Mutating a minibinder against a LUD domain

The target is a LUD domain-containing protein from an Anaerolineae bacterium. Its binding site consists largely of loops, with short stretches of helix and strand, and mixes hydrophobic side chains with charged ones.

Target sequence: MKPVISETLIHIFLKNLEALGASWELEANPIAARLALLRYLQELKRPEILAWRPEALPLPGLAEAMAGIGLTLIPTQRRNLNPNLLVGLTSADAALADTGSLVLHLQEGRSWLPGLITLHHVALLPLDRLFPDMAAWRRAWMRTRPQDLASTLIITGPSRADDIELHPHRGMFGPGRQHVILYHASGQT

Starting binder, 67 residues in three helices: MNFKSFKEVLEFIRNLHKNAKDSDDAYLLKVLYKEAEKIFKMGLSDEEKFKKMYEAIRKAIKDMSKQ

Here is the predicted structure of the unmutated complex.
């Protein structure tokens, strides 16, 4: 019998994501999540993807897998940047079900750029990183990494698309689209 | 993100800059914070300041790739 709180928590998060105008896919395991990610990125028809460095992403071998289907993972580094990279790829270090928010801990290899500067933010979320609310997340985080709270970015949904289309400067720190690929991190579930 | 005023943009960039841990982020945010301070002091509407900041962000990203 599956835990009722776990299924309820996912449902709340997905409902709030949809209310924010974000889209999502829910996958049974990391292999399925990887396949879902590759299919989704390929359908965007944008071959260059601005991303966190591969070692900061929770699925191994993504740069190689992407290259195998004609996509290029562009790690966020000075010489790799250009303002026309339209798709950004990150993970989320946590998610908050009550608000539909993604929590990104910024650090070397985990830039703010793919999540805030691109028009289309794609995020990988292992489900063991889902929390009911900020208080629960902060309690868990304070026990393990209290010094990292200052470098935390919280993203709550995409920017409104009509504002961006007419006034692109109004979306300068927020993607016009957000897509979240959630997955059970354990292959046993 | 929807900012109500350019002051909110300035404070957002200031906080990112202050807490940046990625070396390339730190460099870019230093540039952007200086630009945001300059724009904030202009006698322009918030909408005009947003446009200038948007252009400054795109220019800074482009310039950063050349270094």
């Amino acid at each position: 019998m599956k835990p009722v709180i776990s299924e309820t928590l996912i449902h709340i998060f997905l409902k709030n994501l949809e209310a924010l105008g974000a889209s999502w896919e829910l996958e049974a395991n990391p292999i399925a999540a990887r396949l879902a990610l590759l299919r989704y990125l390929q359908e965007l028809k944008r071959p260059e993807i601005l991303a966190w460095r591969p070692e900061a992403l929770p699925l191994p071998g993504l740069a190689e897998a992407m290259a195998g289907i004609g996509l290029t993972l562009i790690p966020t580094q000075r010489r790799n940047l250009n303002p026309n990279l339209l798709v950004g790829l990150t993970s989320a270090d946590a998610a908050l079900a009550d608000t539909g928010s993604l929590v990104l801990h910024l650090q070397e290899g985990r830039s703010w750029l793919p999540g805030l500067i691109t028009l289309h933010h794609v995020a990988l979320l292992p489900l063991d990183r889902l929390f009911p609310d900020m208080a629960a997340w902060r309690r868990a985080w304070m026990r393990t990494r209290p010094q990292d709270l200052a470098s935390t970015l919280i993203i709550t949904g995409p920017s409104r698309a009509d504002d961006i289309e007419l006034h692109p400067h109004r979306g300068m720190f927020g993607p016009g689209r957000q897509h979240v690929i959630l997955y059970h991190a354990s292959g046993q579930t | 993100m929807n900012f109500k005023s350019f002051k909110e943009v300035l404070e957002f960039i200031r906080n990112l800059h202050k807490n940046a841990k990625d070396s390339d982020d730190a460099y870019l945010l230093k540039v952007l914070y200086k630009e945001a301070e300059k724009i904030f002091k202009m006698g322009l509407s918030d909408e005009e300041k947003f446009k200038k900041m948007y252009e400054a962000i795109r220019k800074a990203i482009k310039d950063m790739s050349k270094q």

The structures and binding effects described here, however plausible, are computed rather than measured. Each design is made from, and compared with, the best one so far, called the working design.

The p.Tyr27Glu/p.Ser65Ala form of the binder is predicted to grip the target more tightly. In helix 2, Tyr27 lies against target Arg78, which the glutamate only grazes, although their charges are complementary. In helix 3, Ala65 still rests on target Leu81 but lacks the serine's hydrogen bond to its backbone. The contacts do not readily explain the gain. Both mutations enter the working design.

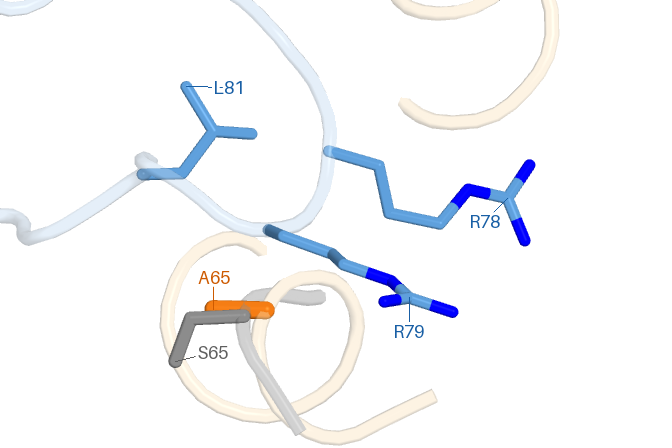
The p.Ser65Ala mutation beside target Arg78, Arg79 and Leu81, with the old side chain gray, the new one orange and target residues blue. In every panel, a dashed line is a polar contact in that particular model; the text counts only contacts that most of the models share.

The binder with p.Phe50Leu/p.Lys62His should bind less avidly than the working design. In helix 3, Phe50 spans target His169 and Met172, whereas leucine reaches only Met172. His62 meets target Pro83 as the lysine does. The binder shifts, and its Met1 and Ile13 leave target Phe173, a plausible cause of the decline. The pair is dropped.

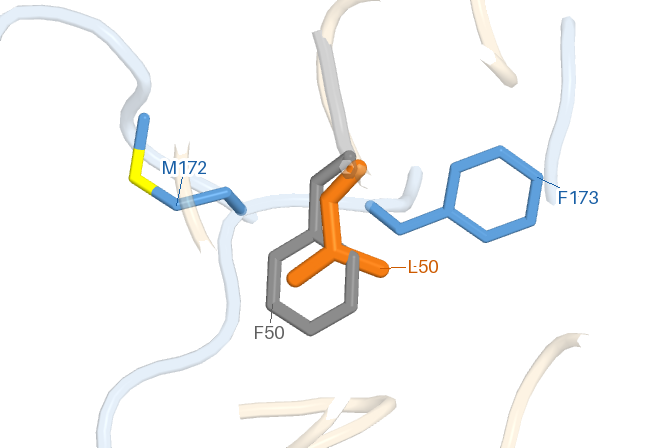
The p.Phe50Leu mutation near target Met172 and Phe173, with the old binder laid onto the new pose.

Against the target, p.Leu16Phe/p.Leu28Asn makes for a far worse predicted binder and is discarded. Leu16 in helix 1 normally contacts target Trp112, and Leu28 in helix 2 contacts target Leu113. The variant cannot be placed reliably, so its contacts are unknown. Added bulk at one position or polarity at the other may spoil this hydrophobic fit.

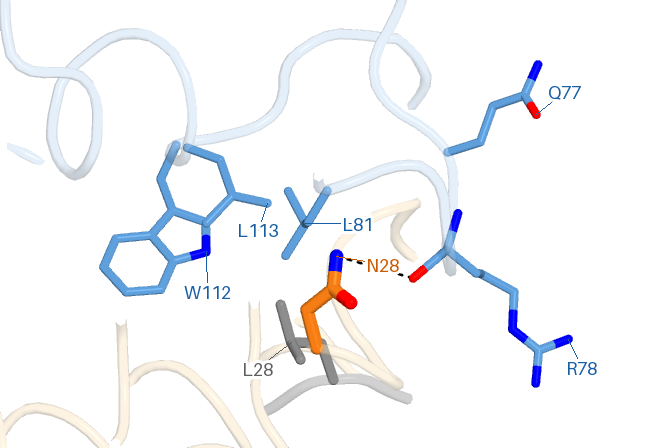
The p.Leu28Asn mutation with target Arg78, Leu81, Trp112 and Leu113.

Introduced into the binder, p.Met64Phe improves the computed affinity. Near the end of helix 3, the phenylalanine retains the methionine's contacts with target Arg78 and Leu81, and its backbone gains a hydrogen bond to Arg78. A rigid, flat ring probably suits the leucine and the long arginine side chain better than a flexible methionine does. Phe64 joins the working design.

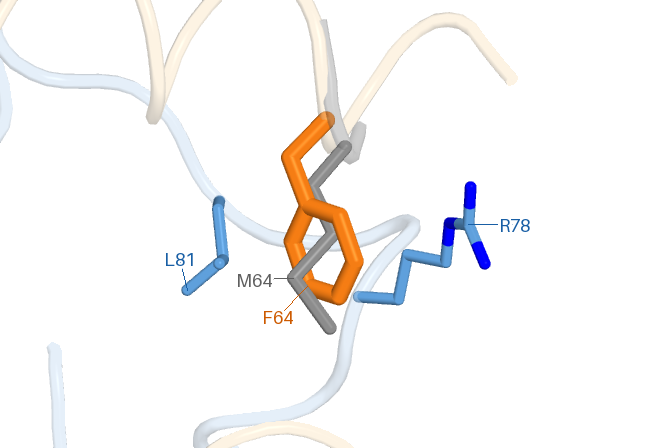
The p.Met64Phe mutation beside target Arg78 and Leu81.

In the p.Asn19Ile variant, the modelled interaction is roughly preserved. Asn19, in helix 1, hydrogen-bonds with target Ala150 and Ser151; isoleucine instead nestles against target Leu106, Ser151 and Leu153. Binder Leu16 gains target Leu116, while binder Asp22 loses its bond to target Gly109. New hydrophobic contact seems to balance lost polar contact, and the working design stands.

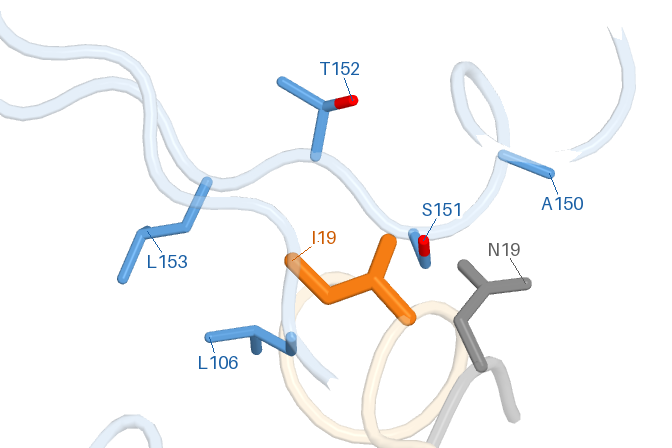
The p.Asn19Ile mutation among target Leu106, Ala150, Ser151 and Leu153.

The p.Ile61Val/p.Lys62Ile form is expected to grip the target far less tightly and is set aside. Ile61, in helix 3, sits against target Leu81 and Pro83, which the shorter valine scarcely reaches. Ile62 maintains the lysine's contact with Pro83. Poorer filling at position 61 is the likelier cause, although the two mutations are not separated.

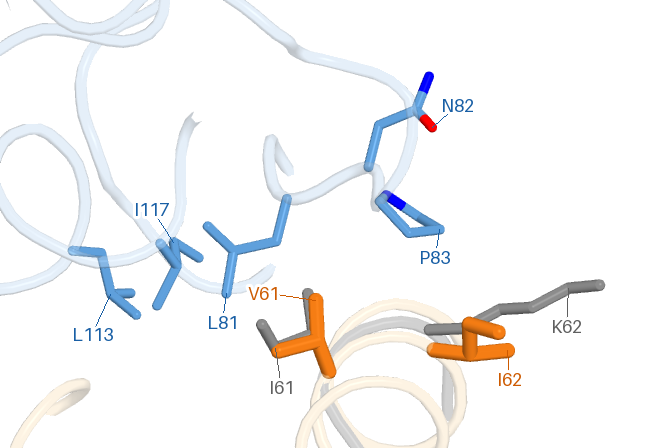
The p.Ile61Val/p.Lys62Ile mutations near target Leu81, Pro83 and Ile117.

The binder with p.Asn2Asp/p.Arg58Trp should bind less avidly than the working design, which is retained. Position 2, in the N-terminal loop, only brushes the target in either form. Arg58, in helix 3, hydrogen-bonds to the backbone of target Pro83 and to Asn84. Tryptophan gives up these bonds and lies against target Ile117 and Arg170, while binder Glu47 loses its salt bridge to Arg170. The new packing apparently falls short of compensating.

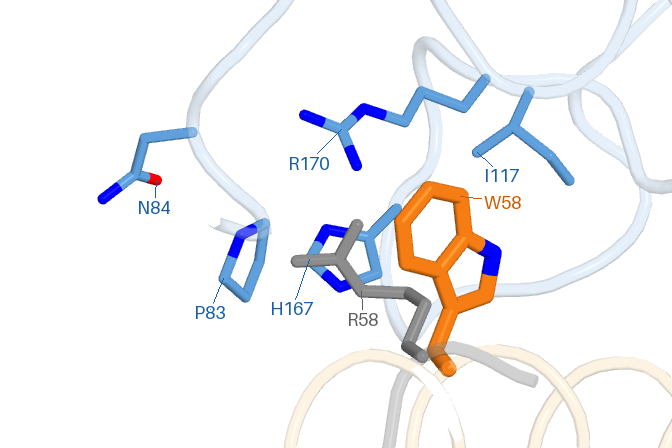
The p.Arg58Trp mutation with target Pro83, Asn84, Ile117 and Arg170.

With p.Glu27Asp/p.Phe50Ser, the prediction is for a far worse binder. Glu27 forms a salt bridge with target Arg78 in the working design, and aspartate preserves it. Ser50 hydrogen-bonds to the backbone of target Met172 but abandons His169, and binder Met1 and Ile13 again leave target Phe173. Suspicion therefore falls mainly on the small, polar serine. Neither mutation is kept.

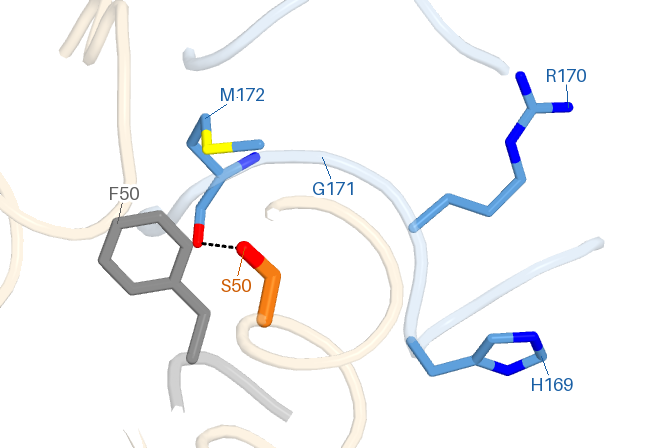
The p.Phe50Ser mutation beside target His169 and Met172.

Introducing p.Arg58Glu compromises the predicted affinity, so the arginine stays. Glutamate still touches target Pro83 but makes neither of the arginine's hydrogen bonds; its carboxylate cannot donate to a backbone carbonyl. As with tryptophan here, the bridge from binder Glu47 to target Arg170 also disappears. Both results suggest that this position needs a long hydrogen-bond donor.

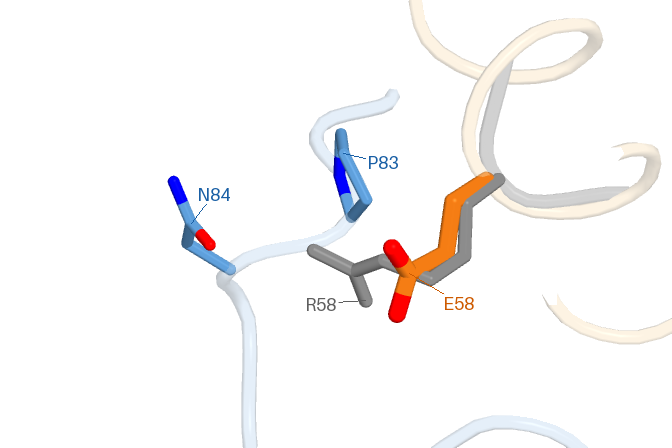
The p.Arg58Glu mutation beside target Pro83 and Asn84.

In the p.Asn19Ile/p.Ala26Ile variant, the computed interaction is strengthened. Ile19 again trades the asparagine's hydrogen bonds for packing against target Leu106, Ser151 and Leu153. This time binder Asp22 keeps its bond to target Gly109, and binder Lys21 reaches Leu106. Since p.Asn19Ile alone changes little, Ile26 makes the difference in this background, yet neither it nor the alanine steadily touches the target. It may act indirectly, by bracing helix 2. Both mutations are carried forward.

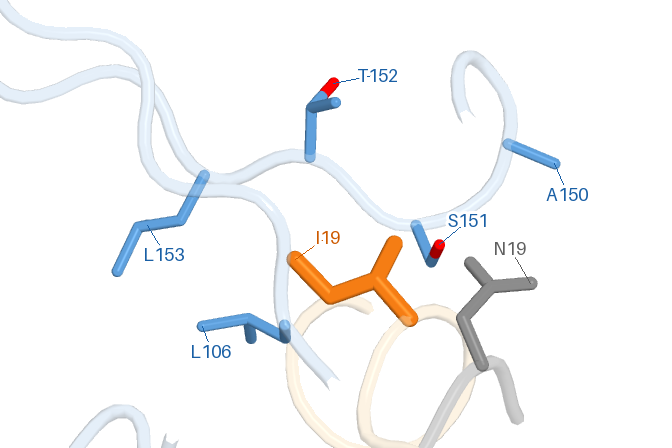
The p.Asn19Ile mutation with target Leu106, Ser151, Thr152 and Leu153.

The p.Leu29Phe/p.Phe50Gln form is predicted to grip the target far less tightly. In helix 2, Phe29 extends the leucine's contact with target Trp112 to Leu113, while Gln50 exchanges target His169 for Met172. The binder moves, separating its Met1, Phe3 and Ile19 from target Ser159, Met172 and Leu106, respectively. Either the larger ring or the polar glutamine could be responsible, and both are rejected.

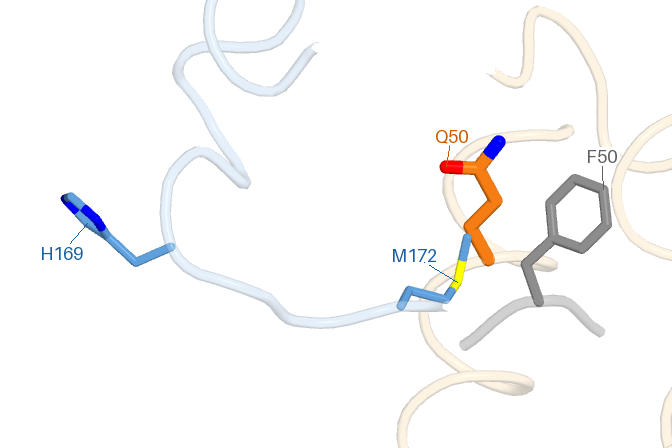
The p.Phe50Gln mutation near target His169 and Met172.

The binder with p.Phe64Glu should bind far less avidly than the working design, so Phe64 remains. Although glutamate might seem a natural partner for target Arg78, it makes no lasting contact with the target, forfeiting the ring's packing on Arg78 and Leu81 and the backbone hydrogen bond. This spot appears to reward nonpolar surface more than complementary charge.

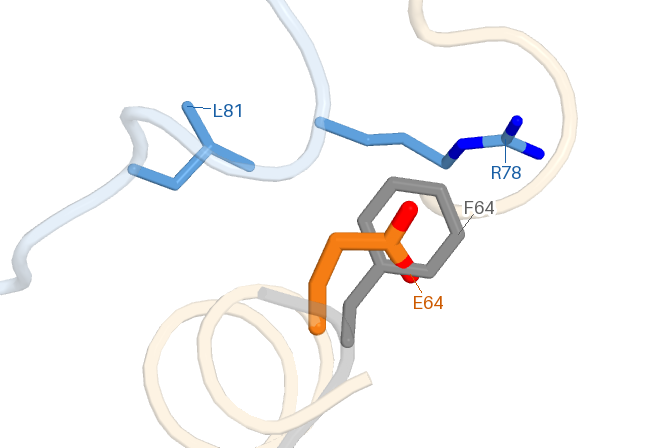
The p.Phe64Glu mutation beside target Arg78 and Leu81.

The combination p.Ile61Gly/p.Phe64Tyr makes for a far worse binder in the model and is not adopted. Ile61 now contacts target Leu81, Asn82, Pro83 and Ile117, whereas glycine barely meets Leu81 and Pro83 and tends to destabilize helices. Tyr64 keeps the ring against target Arg78 and Leu81 but lacks the backbone hydrogen bond. The earlier valine result points toward position 61, without clearing the tyrosine.

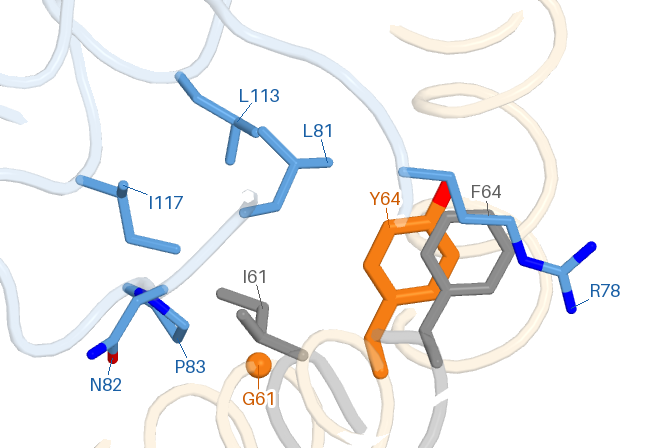
The p.Ile61Gly/p.Phe64Tyr mutations with target Arg78, Leu81, Pro83 and Ile117.

Introduced together, p.Phe50Ile/p.Lys51Gln leave the predicted affinity essentially conserved, and the working design is unchanged. Both original helix 3 residues lean on target His169. Ile50 merely skims target Met172, and Gln51 has no consistent partner. Thus these His169 contacts seem dispensable, and their loss alone is unlikely to explain the earlier declines involving position 50.

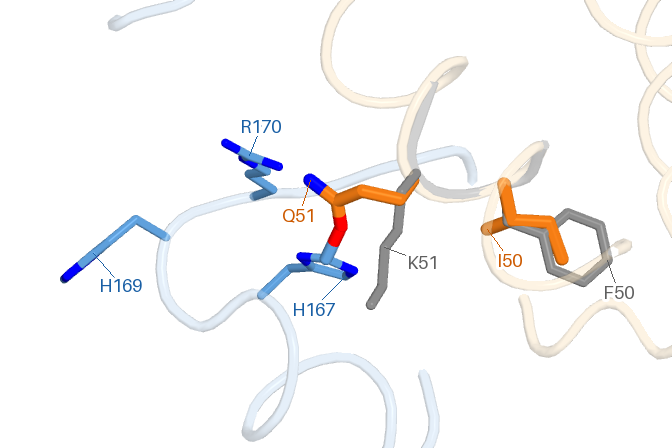
The p.Phe50Ile/p.Lys51Gln mutations near target His167, His169 and Arg170.

In the p.Ser23Gly/p.Asp24Leu variant, the modelled interaction is weakened. At the start of helix 2, the Ser23 backbone hydrogen-bonds to target Glu108, and Asp24 to the backbone of target Arg78. Both bonds vanish. Leu24 spreads over target Thr76, Gln77, Arg78 and Leu81, but binder Phe64 loses Leu81 and its bond to Arg78, perhaps through competition for space. The pair is left out.

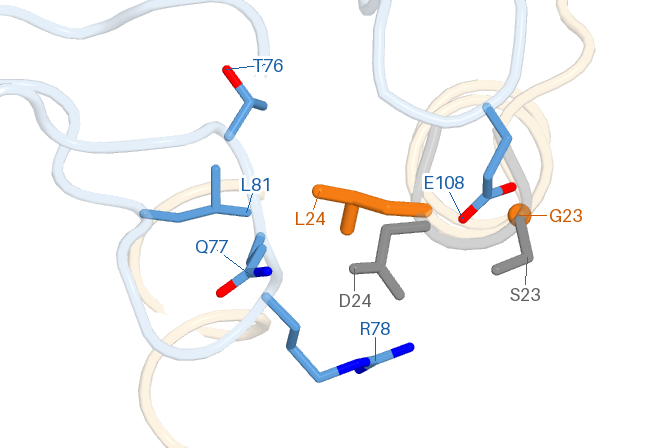
The p.Ser23Gly/p.Asp24Leu mutations with target Gln77, Arg78, Leu81 and Glu108.

The p.Asn2Thr/p.Leu16Val form is expected to grip the target far less tightly. Unlike the asparagine, Thr2 hydrogen-bonds to the backbone of target Thr156. Val16, however, loses the leucine's hold on target Trp112 and Leu116. The binder repositions, with its Met1 leaving target Phe173 and its Ile19 leaving target Leu106. The shortened side chain at position 16 is the more probable cause, and neither mutation is retained.

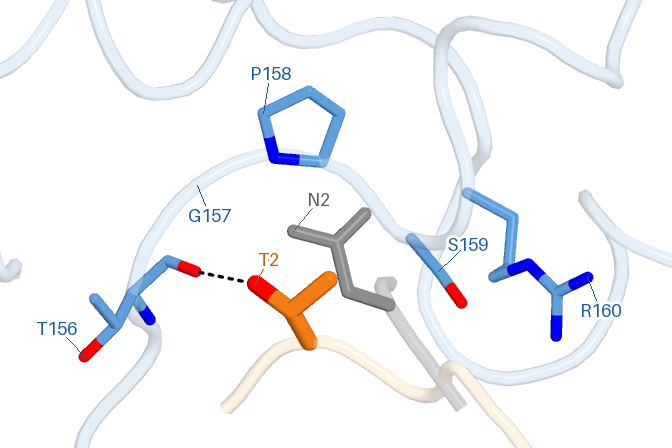
The p.Asn2Thr mutation near target Thr156, Ser159 and Arg160, with the old binder laid onto the new pose.

The best design overall carries p.Asn19Ile/p.Ala26Ile/p.Tyr27Glu/p.Met64Phe/p.Ser65Ala. It is predicted to bind far better than the starting binder, with a confidently modelled interface.

Final sequence: MNFKSFKEVLEFIRNLHKIAKDSDDIELLKVLYKEAEKIFKMGLSDEEKFKKMYEAIRKAIKDFAKQ

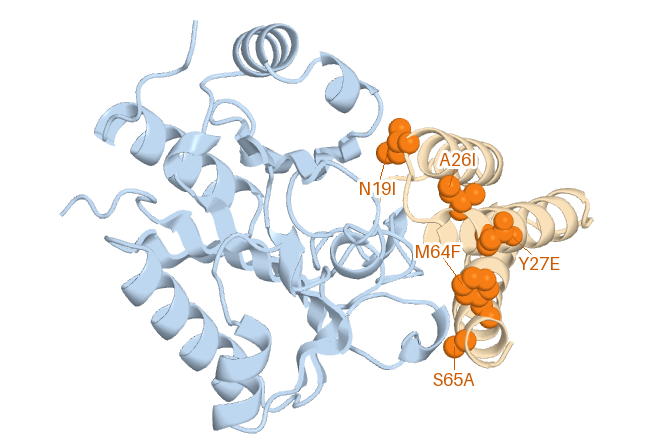
The final complex, with the target pale blue, the binder pale orange and side chains that differ from the start shown as orange spheres.

The predictions favor a binder that covers this target's hydrophobic patches with well-fitted side chains. On helix 3, that means phenylalanine at 64 against target Arg78 and Leu81, and a full-length isoleucine at 61 against target Leu81, Pro83 and Ile117. Binder leucines 16, 28, 29 and 32 cover target Trp112, Leu113 and Leu116, while binder Met1, Phe3, Phe12, Ile13 and Ile57 gather around target Phe173. Isoleucine at 19 is favored when accompanied by isoleucine at 26.

Polar contacts complete the modelled interface: binder Arg58 donates hydrogen bonds to target Pro83 and Asn84, and binder residues 22 to 25 engage target Arg53, Arg78 and the loop from Glu108 to Trp112. The predictions most directly disfavor glutamate at 58 or 64. Paired mutations also caution against shrinking 61, resizing 16, making 28 or 50 polar, and trading the hydrogen bonds at 23, 24 or 58 for hydrophobic bulk.